# Fitting a helical minibinder to an Enterococcus DUF1071 protein

The site on this DUF1071 domain-containing protein from Enterococcus mixes aromatic rings and aliphatic side chains with polar and charged groups. A binder has to cover the greasy surface without crowding it, while compensating any polar group that it cuts off from water.

Target sequence: MAEKKQEFEVAENHIFNVLYQIDVKNVVEKKNNLTYLSWAWAWAEVCKRYPDATYKIERDEITKMPYLYDPQTGYMVFTQVTIKNQTHEMWLPVMDSANKAMKDSQYTYTVANWEYDPVKKKKVKNGETDRTVEAATMFDINKALMRCLVKNLAMFGLGCLC

Starting binder, 66 residues: GIDFSGYTLNELIAAFVEMAEGLPEESREKFFELIDEYMFKYDITEDDESLKSFAKAAKEFVEENQ

Predicted complex (target, then binder):
Amino acid sequence: MAEKKQEFEVAENHIFNVLYQIDVKNVVEKKNNLTYLSWAWAWAEVCKRYPDATYKIERDEITKMPYLYDPQTGYMVFTQVTIKNQTHEMWLPVMDSANKAMKDSQYTYTVANWEYDPVKKKKVKNGETDRTVEAATMFDINKALMRCLVKNLAMFGLGCLC
Amino acid sequence: GIDFSGYTLNELIAAFVEMAEGLPEESREKFFELIDEYMFKYDITEDDESLKSFAKAAKEFVEENQ
């Protein structure tokens, strides 16, 4: 039991150290002040070193869709990656560009408008602005899946500083 | 060109990422979108026809955008 646990822990550190050393600096893309790592590139680098690596996109047992959905909380995607004897799971909510949970229909929310009150010497609410969260499409689900897979690979050390 | 018969998904992705190095930047972005579309199809079907379609589409894209 103790020897098997120690062997398992050594294998985990080895994979992490191997993948952590891969330089991602020249392949990281930046768009709209956001940093992106292509999952296809990342997966190719894993496969060069671990050709038997696998990934899985988990499906709802009833709907067979590659996500779970709840009207209160929105969509969640789930992935797992296996390299040698180690499996890590990852999940990611499907969000819009403002980090709001997307749902199966559009909805609105309000944000307070704040202004400085020189008499009170503090910010006070002055009205509200409506914002819209669009309904998710399968394109949005796919983007979340790709990002979830990249985060899954970061658990193994690849691109973990991004 | 290259014959991808018998390639696993992992081998196909590795080969296609190497092929993408010769593409202009905007074509690479579209190529990754293509890979994503076919990966999604393969995750649904898990069959050899999906892999063959993937390999054919990727080859044609690179040939048309070099």

All structures and outcomes here come from computational prediction, and none has been confirmed by experiment. Each round makes one or more swaps in the template, meaning the best binder so far.

## Round 1: Binder Glu29 and Asp36

The binder's second helix gets leucine in place of Glu29 and proline in place of Asp36. The starting design has no reliable placement on the target, so neither old residue has contacts to describe.

The pair ranks worse and is not reliably placed either. Proline often disrupts a helix, but its effect cannot be separated from the leucine's.

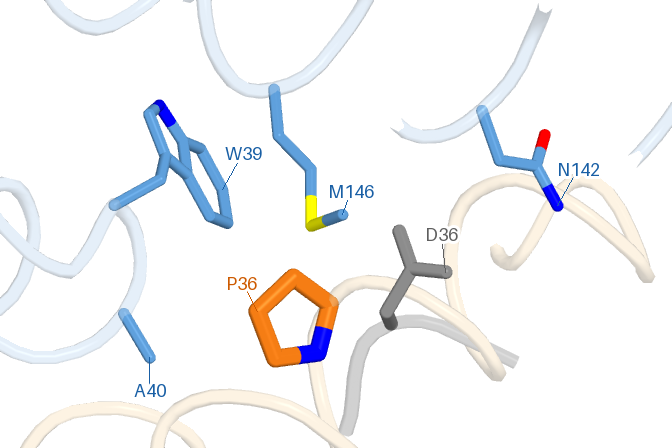
Proline (new side chain, orange) in place of Asp36 (old side chain, gray), with target Trp39, Ala40, Asn142 and Met146 in blue. Dashes in these pictures mark polar contacts in a single prediction; the text counts only contacts that most of the models share.

## Round 2: Binder Asn10 and Glu29

This round puts tyrosine in place of Asn10 in the first helix and asparagine in place of Glu29 in the second. The calculation disfavors the combination. It adds a ring and removes a charge, but with the pose still uncertain, no contact explains the result.

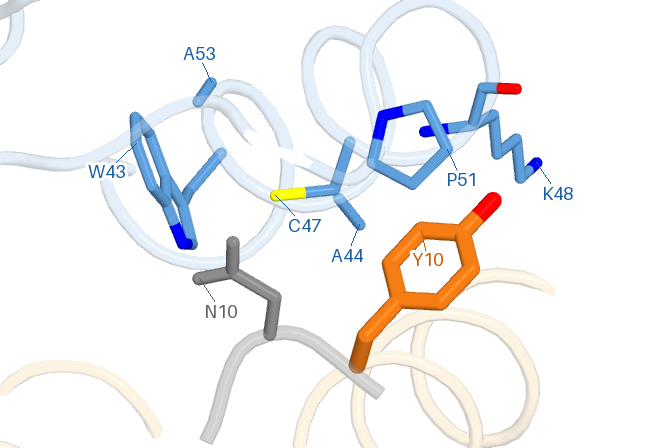
Tyrosine in place of Asn10, with target Trp43, Ala44, Cys47, Lys48, Pro51 and Ala53.

## Round 3: Binder Phe40

The swap is histidine in place of Phe40, in the second helix. It is predicted to bind worse. A smaller, more polar ring may offer less hydrophobic surface, though there is no dependable pose to check this against.

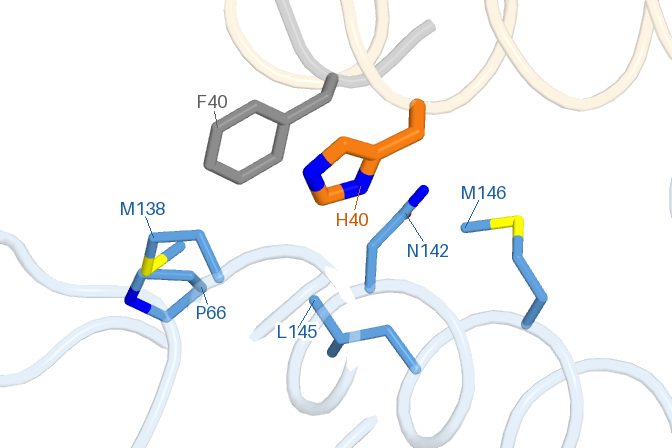
Histidine in place of Phe40, with target Pro66, Met138, Asn142, Leu145 and Met146.

## Round 4: Binder Val17 and Asp43

Glutamine in place of Val17, in the first helix, comes with tyrosine in place of Asp43, in the second. Together they are predicted to be harmful. One position becomes polar and the other aromatic, and the unsettled complex does not show which matters.

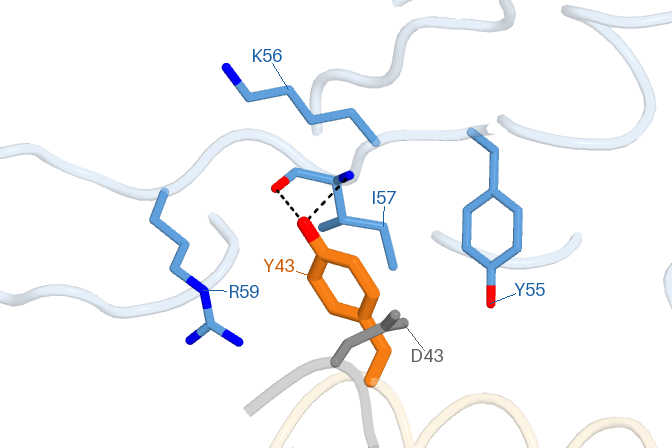
Tyrosine in place of Asp43, with target Tyr55, Lys56, Ile57 and Arg59.

## Round 5: Binder Phe32 and Ile44

The second helix takes tyrosine in place of Phe32 and leucine in place of Ile44. The design ranks about the same, so the template stays. An added hydroxyl and a relocated branch leave the binder's position unresolved.

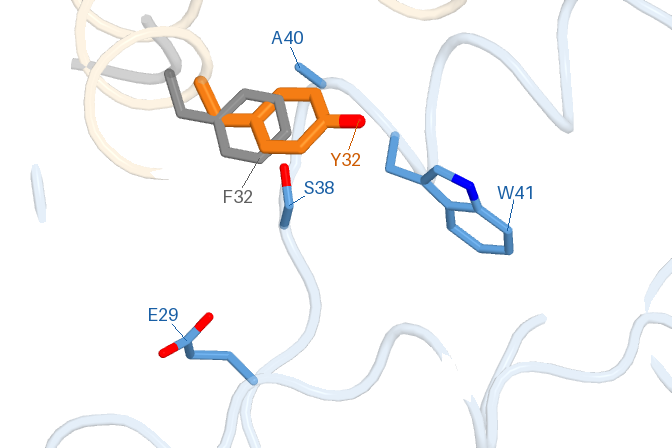
Tyrosine in place of Phe32, with target Glu29, Ser38, Ala40 and Trp41.

## Round 6: Binder Glu18 and Asp36

Here the swaps are tyrosine in place of Glu18, in the first helix, and isoleucine in place of Asp36. The result ranks worse. Trading these acids for greasier side chains yields no trustworthy pose, and the cause remains open.

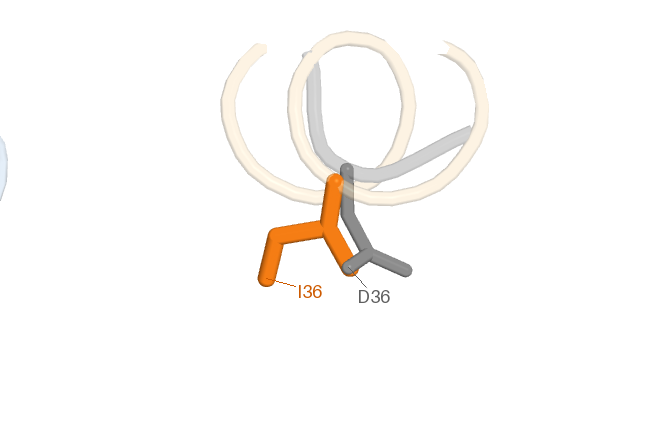
Isoleucine in place of Asp36, with the old binder laid onto the new pose and no target residue near enough to draw.

## Round 7: Binder Phe40

Methionine in place of Phe40 exchanges a rigid ring for a flexible chain. The swap is predicted to be harmless but brings no gain and is not kept. Docking remains uncertain, although the contrast with histidine suggests that nonpolar character matters here.

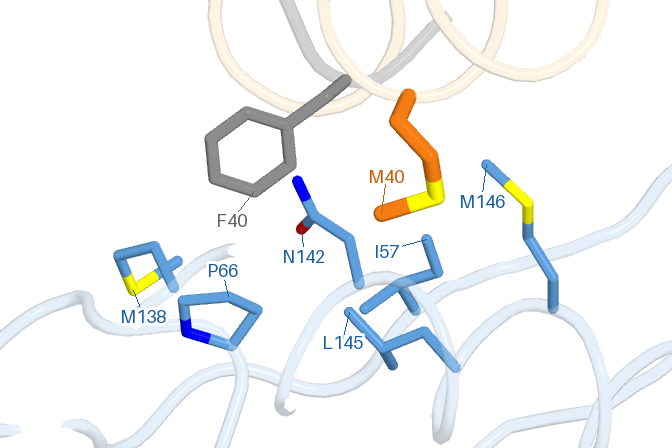
Methionine in place of Phe40, with target Ile57, Pro66, Met138, Asn142, Leu145 and Met146.

## Round 8: Binder Val17 and Asp43

Lysine in place of Val17 is paired with methionine in place of Asp43. This variant is predicted to bind worse, again without a credible pose. As in round 4, a polar residue at binder position 17 accompanies loss of the aspartate, so either could be responsible.

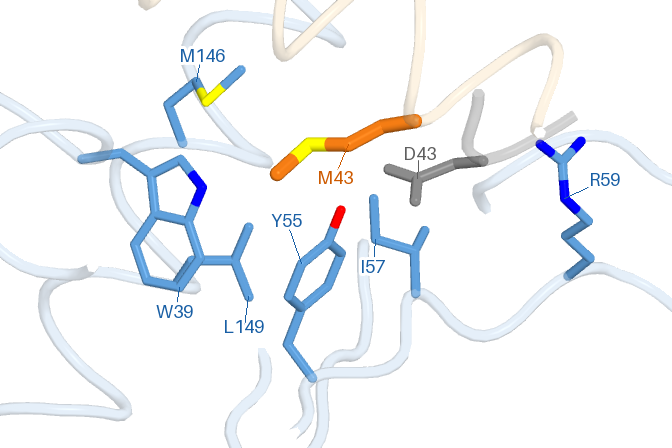
Methionine in place of Asp43, with target Trp39, Tyr55, Ile57, Arg59, Met146 and Leu149.

## Round 9: Binder Ile13

Valine in place of Ile13 trims one carbon from a first-helix residue whose contacts cannot yet be assigned. The design ranks better and becomes the template.

The binder now has a well-defined pose, with its Val13 against target Trp43 and Ala44. The shorter side chain plausibly lets the helix settle close to this surface while keeping the contact hydrophobic.

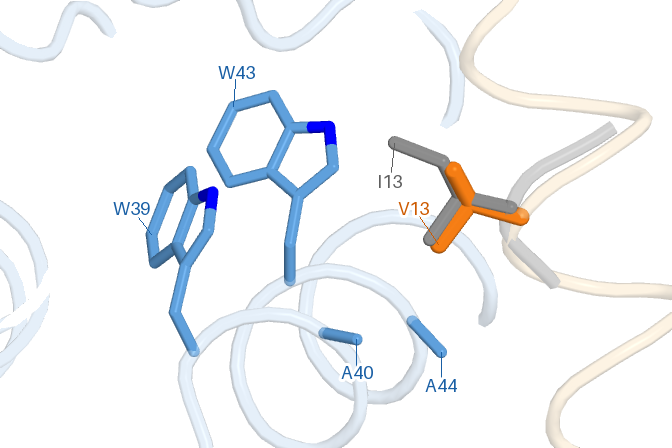
Valine in place of Ile13, with target Trp39, Ala40, Trp43 and Ala44.

## Round 10: Binder Leu9

The swap is proline in place of Leu9, which rests against target Tyr55 near the start of the first helix. The calculation strongly disfavors it.

The defined pose is lost. Proline lacks leucine's reach and restricts the backbone, and either could undo the contact with the tyrosine ring.

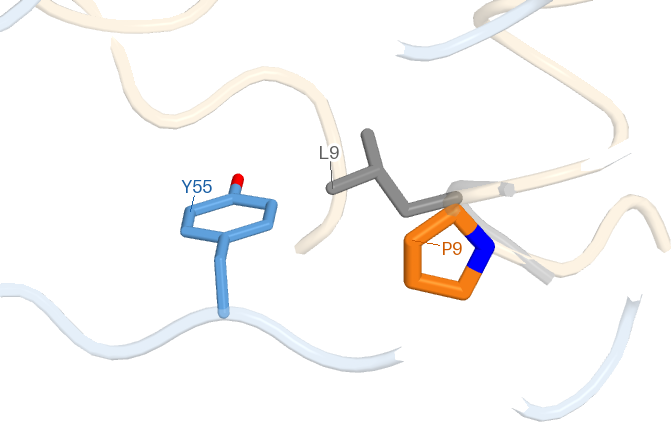
Proline in place of Leu9, with target Tyr55.

## Round 11: Binder Phe40

This round tries tyrosine in place of Phe40, whose ring touches target Met138, Asn142 and Leu145. It is predicted to bind worse.

The binder can no longer be placed with confidence. Only a hydroxyl has been added, so this largely nonpolar patch may lack the room or a suitably positioned partner for it.

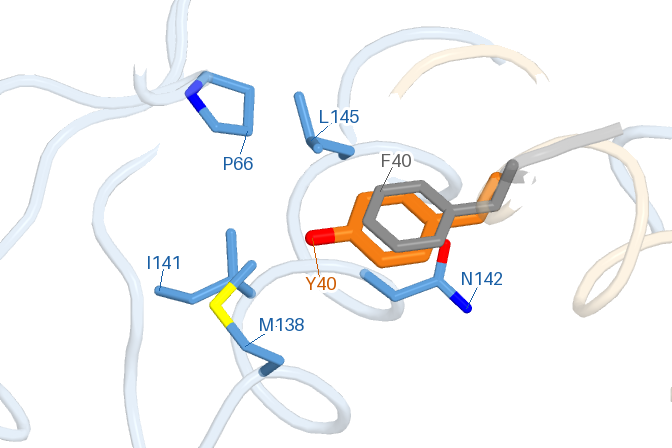
Tyrosine in place of Phe40, with target Pro66, Met138, Ile141, Asn142 and Leu145.

## Round 12: Binder Ile35

The second helix receives methionine in place of Ile35, which contacts target Ala40. This design ranks far better, and Met35 joins Val13 in the template.

Methionine touches the same alanine, but other contacts change. Binder Ile44 now meets target Pro66. Binder Val17 leaves target Ala40, binder Met39 leaves target Tyr55, and the backbone of binder Asp43 loses its hydrogen bond to target Arg59. An unbranched, flexible chain may let the helices seat more comfortably, though the contacts alone do not explain so large a gain.

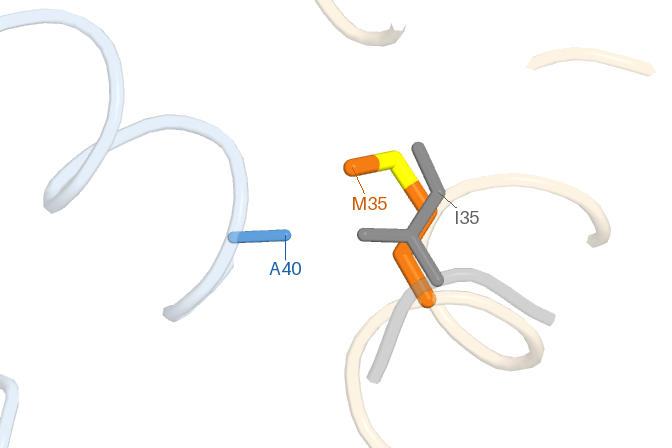
Methionine in place of Ile35, with target Ala40.

## Round 13: Binder Ala14 and Phe32

The swaps are valine in place of Ala14, which only grazes target Ala44, and leucine in place of Phe32, which lies against target Ser38 and Trp41. The pair is predicted to be helpful, and both enter the template.

Binder Val14 nestles against target Ala44, Cys47 and Lys48, and binder Glu18 gains contact with that lysine. Binder Leu32 keeps target Ser38 but gives up the tryptophan. Filling spare room beside the first helix is a plausible explanation, but neither swap is tested alone.

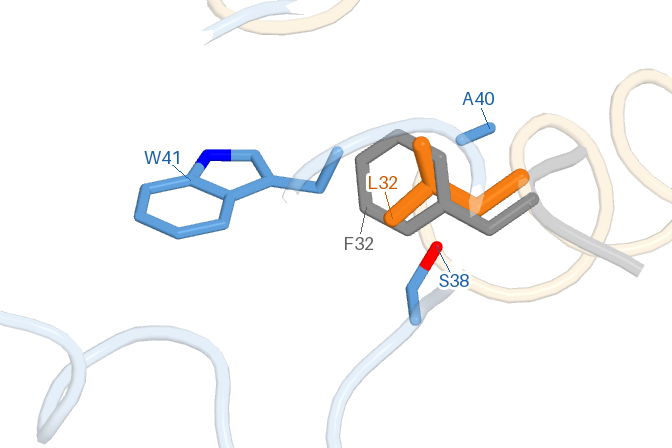
Leucine in place of Phe32, with target Ser38, Ala40 and Trp41.

## Round 14: Binder Phe40

Tyrosine in place of Phe40 is tried on the current template, where the ring contacts target Asn142 and Leu145. It ranks far worse.

The tyrosine retains the asparagine contact but loses the leucine, and binder Glu21 ends up near the like-charged target Glu45. Taken with the histidine and methionine results, this suggests that the patch prefers a side chain without polar groups.

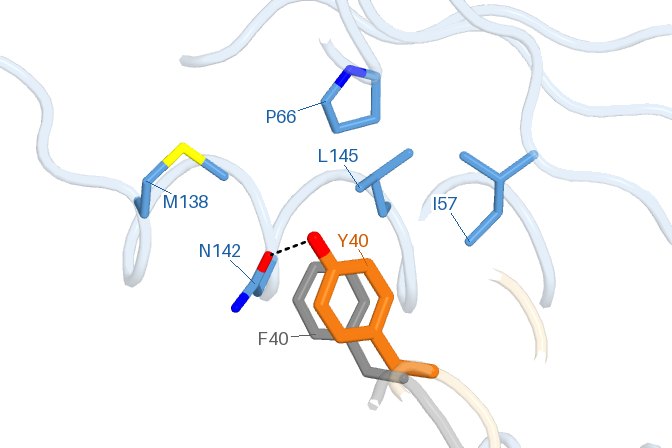
Tyrosine in place of Phe40, with target Ile57, Pro66, Met138, Asn142 and Leu145.

## Round 15: Binder Asp43

Next comes serine in place of Asp43, which hydrogen-bonds to target Tyr55 and sits against both that ring and target Ile57. The ranking is essentially unchanged, and the template keeps aspartate.

Serine touches both residues without making that bond. The backbone of binder Met39 bonds to the tyrosine instead, while binder Glu18 loses its packing against target Lys48. The replacement bond may compensate, and the aspartate's charge appears dispensable.

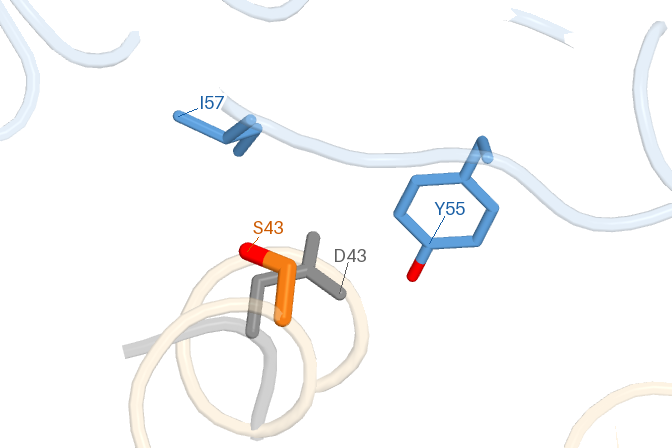
Serine in place of Asp43, with target Tyr55 and Ile57.

## Round 16: Binder Glu29

Lysine in place of Glu29 reverses a binder charge that lies close to a target glutamate, coincidentally also Glu29. The variant is predicted to bind far worse.

Yet the lysine touches that glutamate and forms a salt bridge with it. Binder Glu21 also pairs with target Lys48, and binder Leu32 reaches target Trp41. These contacts do not explain the loss. In general, exposed salt bridges can contribute little because water already solvates both charges well.

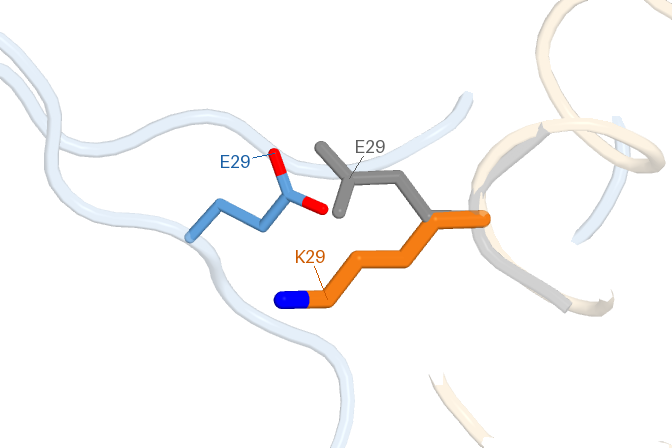
Lysine in place of binder Glu29, with target Glu29.

## Round 17: Binder Leu9 and Asp43

This round combines tyrosine in place of Leu9 with serine in place of Asp43. Both old residues touch target Tyr55, and the aspartate also hydrogen-bonds to it and contacts target Ile57. The calculation has no real preference, so the template stands.

Both new residues touch and hydrogen-bond to target Tyr55, the serine keeps the isoleucine contact, and binder Val17 regains target Ala40. The added bonding may only repay the cost of removing water from these groups.

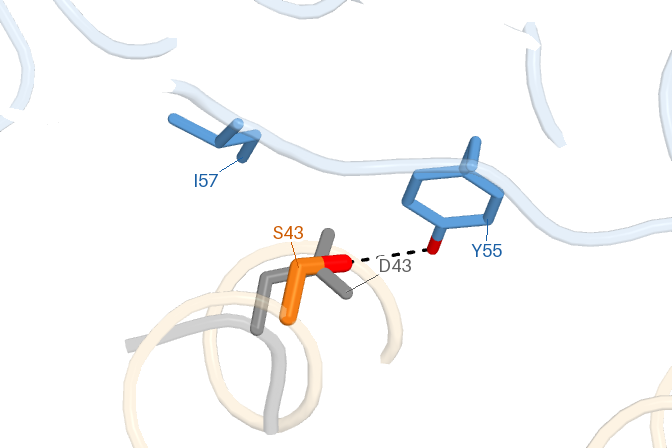
Serine in place of Asp43, with target Tyr55 and Ile57.

## Round 18: Binder Leu9

Now tyrosine in place of Leu9 is tested alone, at the same contact with target Tyr55. It is predicted to be very harmful.

The new ring again touches and hydrogen-bonds to that tyrosine, but the pose shifts. Binder Asp36 moves its hydrogen bond from the backbone of target Ala40 to target Trp39, which binder Met35 now also touches. Target Ala40 loses binder Met39 and gains binder Val17, and the two chains' Glu29 residues separate.

Round 17 differs only by serine at binder position 43. That smaller neighbor may make room for a ring that, alongside aspartate, displaces the binder.

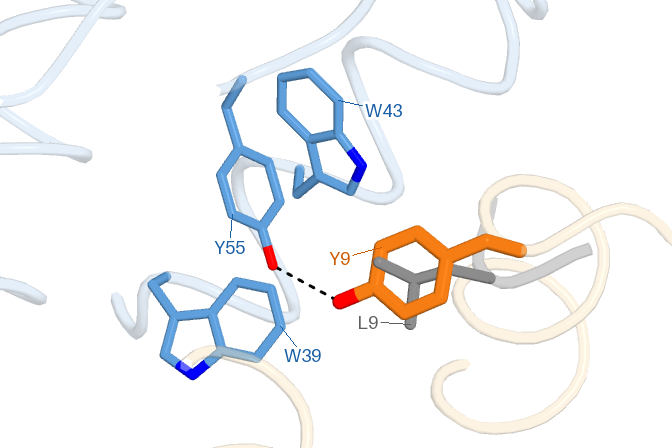
Tyrosine in place of Leu9, with target Trp39, Trp43 and Tyr55.

## Round 19: Binder Asp36

The swap is tyrosine in place of Asp36, which hydrogen-bonds to the backbone of target Ala40. It is strongly disfavored by the calculation.

The ring lies against target Trp39, Asn142 and Met146, but the backbone bond is gone. So are the hydrogen bonds from binder Asp43 to target Tyr55 and from the backbone of binder Ile44 to target Arg59, along with binder Leu32's contact with target Ser38. Binder Val17 gains target Ala40, and the backbone of binder Met39 bonds to target Tyr55. The aspartate probably helps position the helix in a way that extra bulk cannot replace.

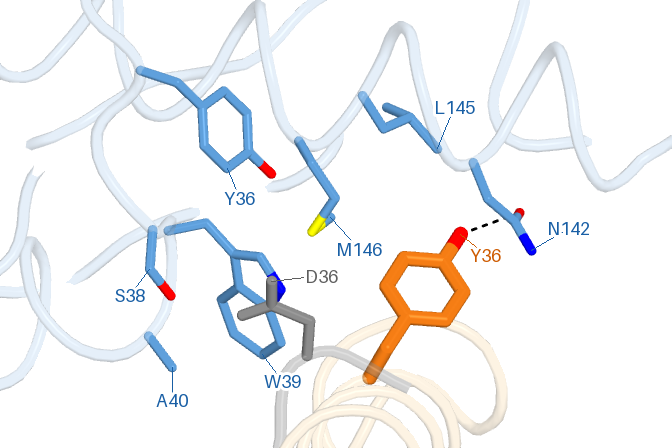
Tyrosine in place of Asp36, with target Tyr36, Ser38, Trp39, Ala40, Asn142, Leu145 and Met146.

## What this target wants from a binder

The best design is the template from round 13, carrying Val13, Val14, Leu32 and Met35. It ranks far better than the start and has a confidently predicted interface.

Final sequence: GIDFSGYTLNELVVAFVEMAEGLPEESREKFLELMDEYMFKYDITEDDESLKSFAKAAKEFVEENQ

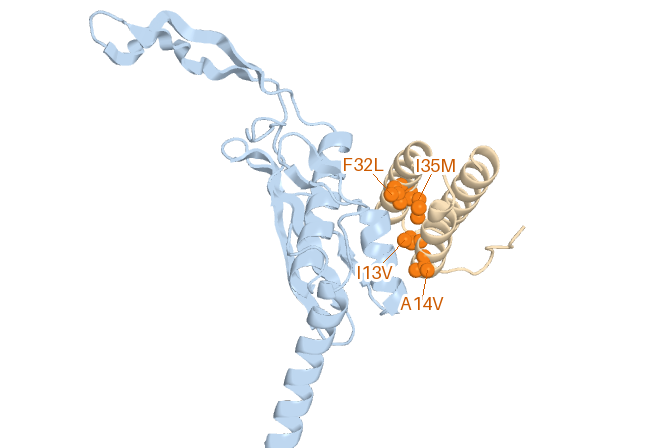
The whole final complex, with the target pale blue, the binder pale orange and the side chains that differ from the start as orange spheres.

On the binder's first helix, the predictions favor modestly sized aliphatic side chains. Leu9, Val13, Val14 and Val17 together cover target Trp41, Trp43, Ala44, Cys47, Lys48 and Tyr55, with Val13 the one whose benefit is shown by a single swap. Polar contacts flank them: binder Asn10 hydrogen-bonds to target Trp43 and the backbone of target Pro51 and Ala53, while binder Glu18 forms a salt bridge with target Lys48.

On the second helix, they favor flexible Met35 against target Ala40, a small hydrogen-bond acceptor at position 36 for that alanine's backbone, and a nonpolar residue at position 40 against target Asn142 and Leu145. Binder Met39 covers target Trp39, Ala40 and Trp43, and binder Ile44 meets target Pro66 and bonds through its backbone to target Arg59. Binder position 43 accepts either aspartate or serine.

The binder swaps to avoid, according to the predictions, are polar rings at position 40, tyrosine at 36, lysine at 29 and proline at 9. Tyrosine at 9 is tolerated only in the variant with serine at 43. Overall, the calculation favors a close nonpolar fit that preserves the bonds to the target's backbone, and an added hydrogen bond or salt bridge is no assurance of better predicted binding.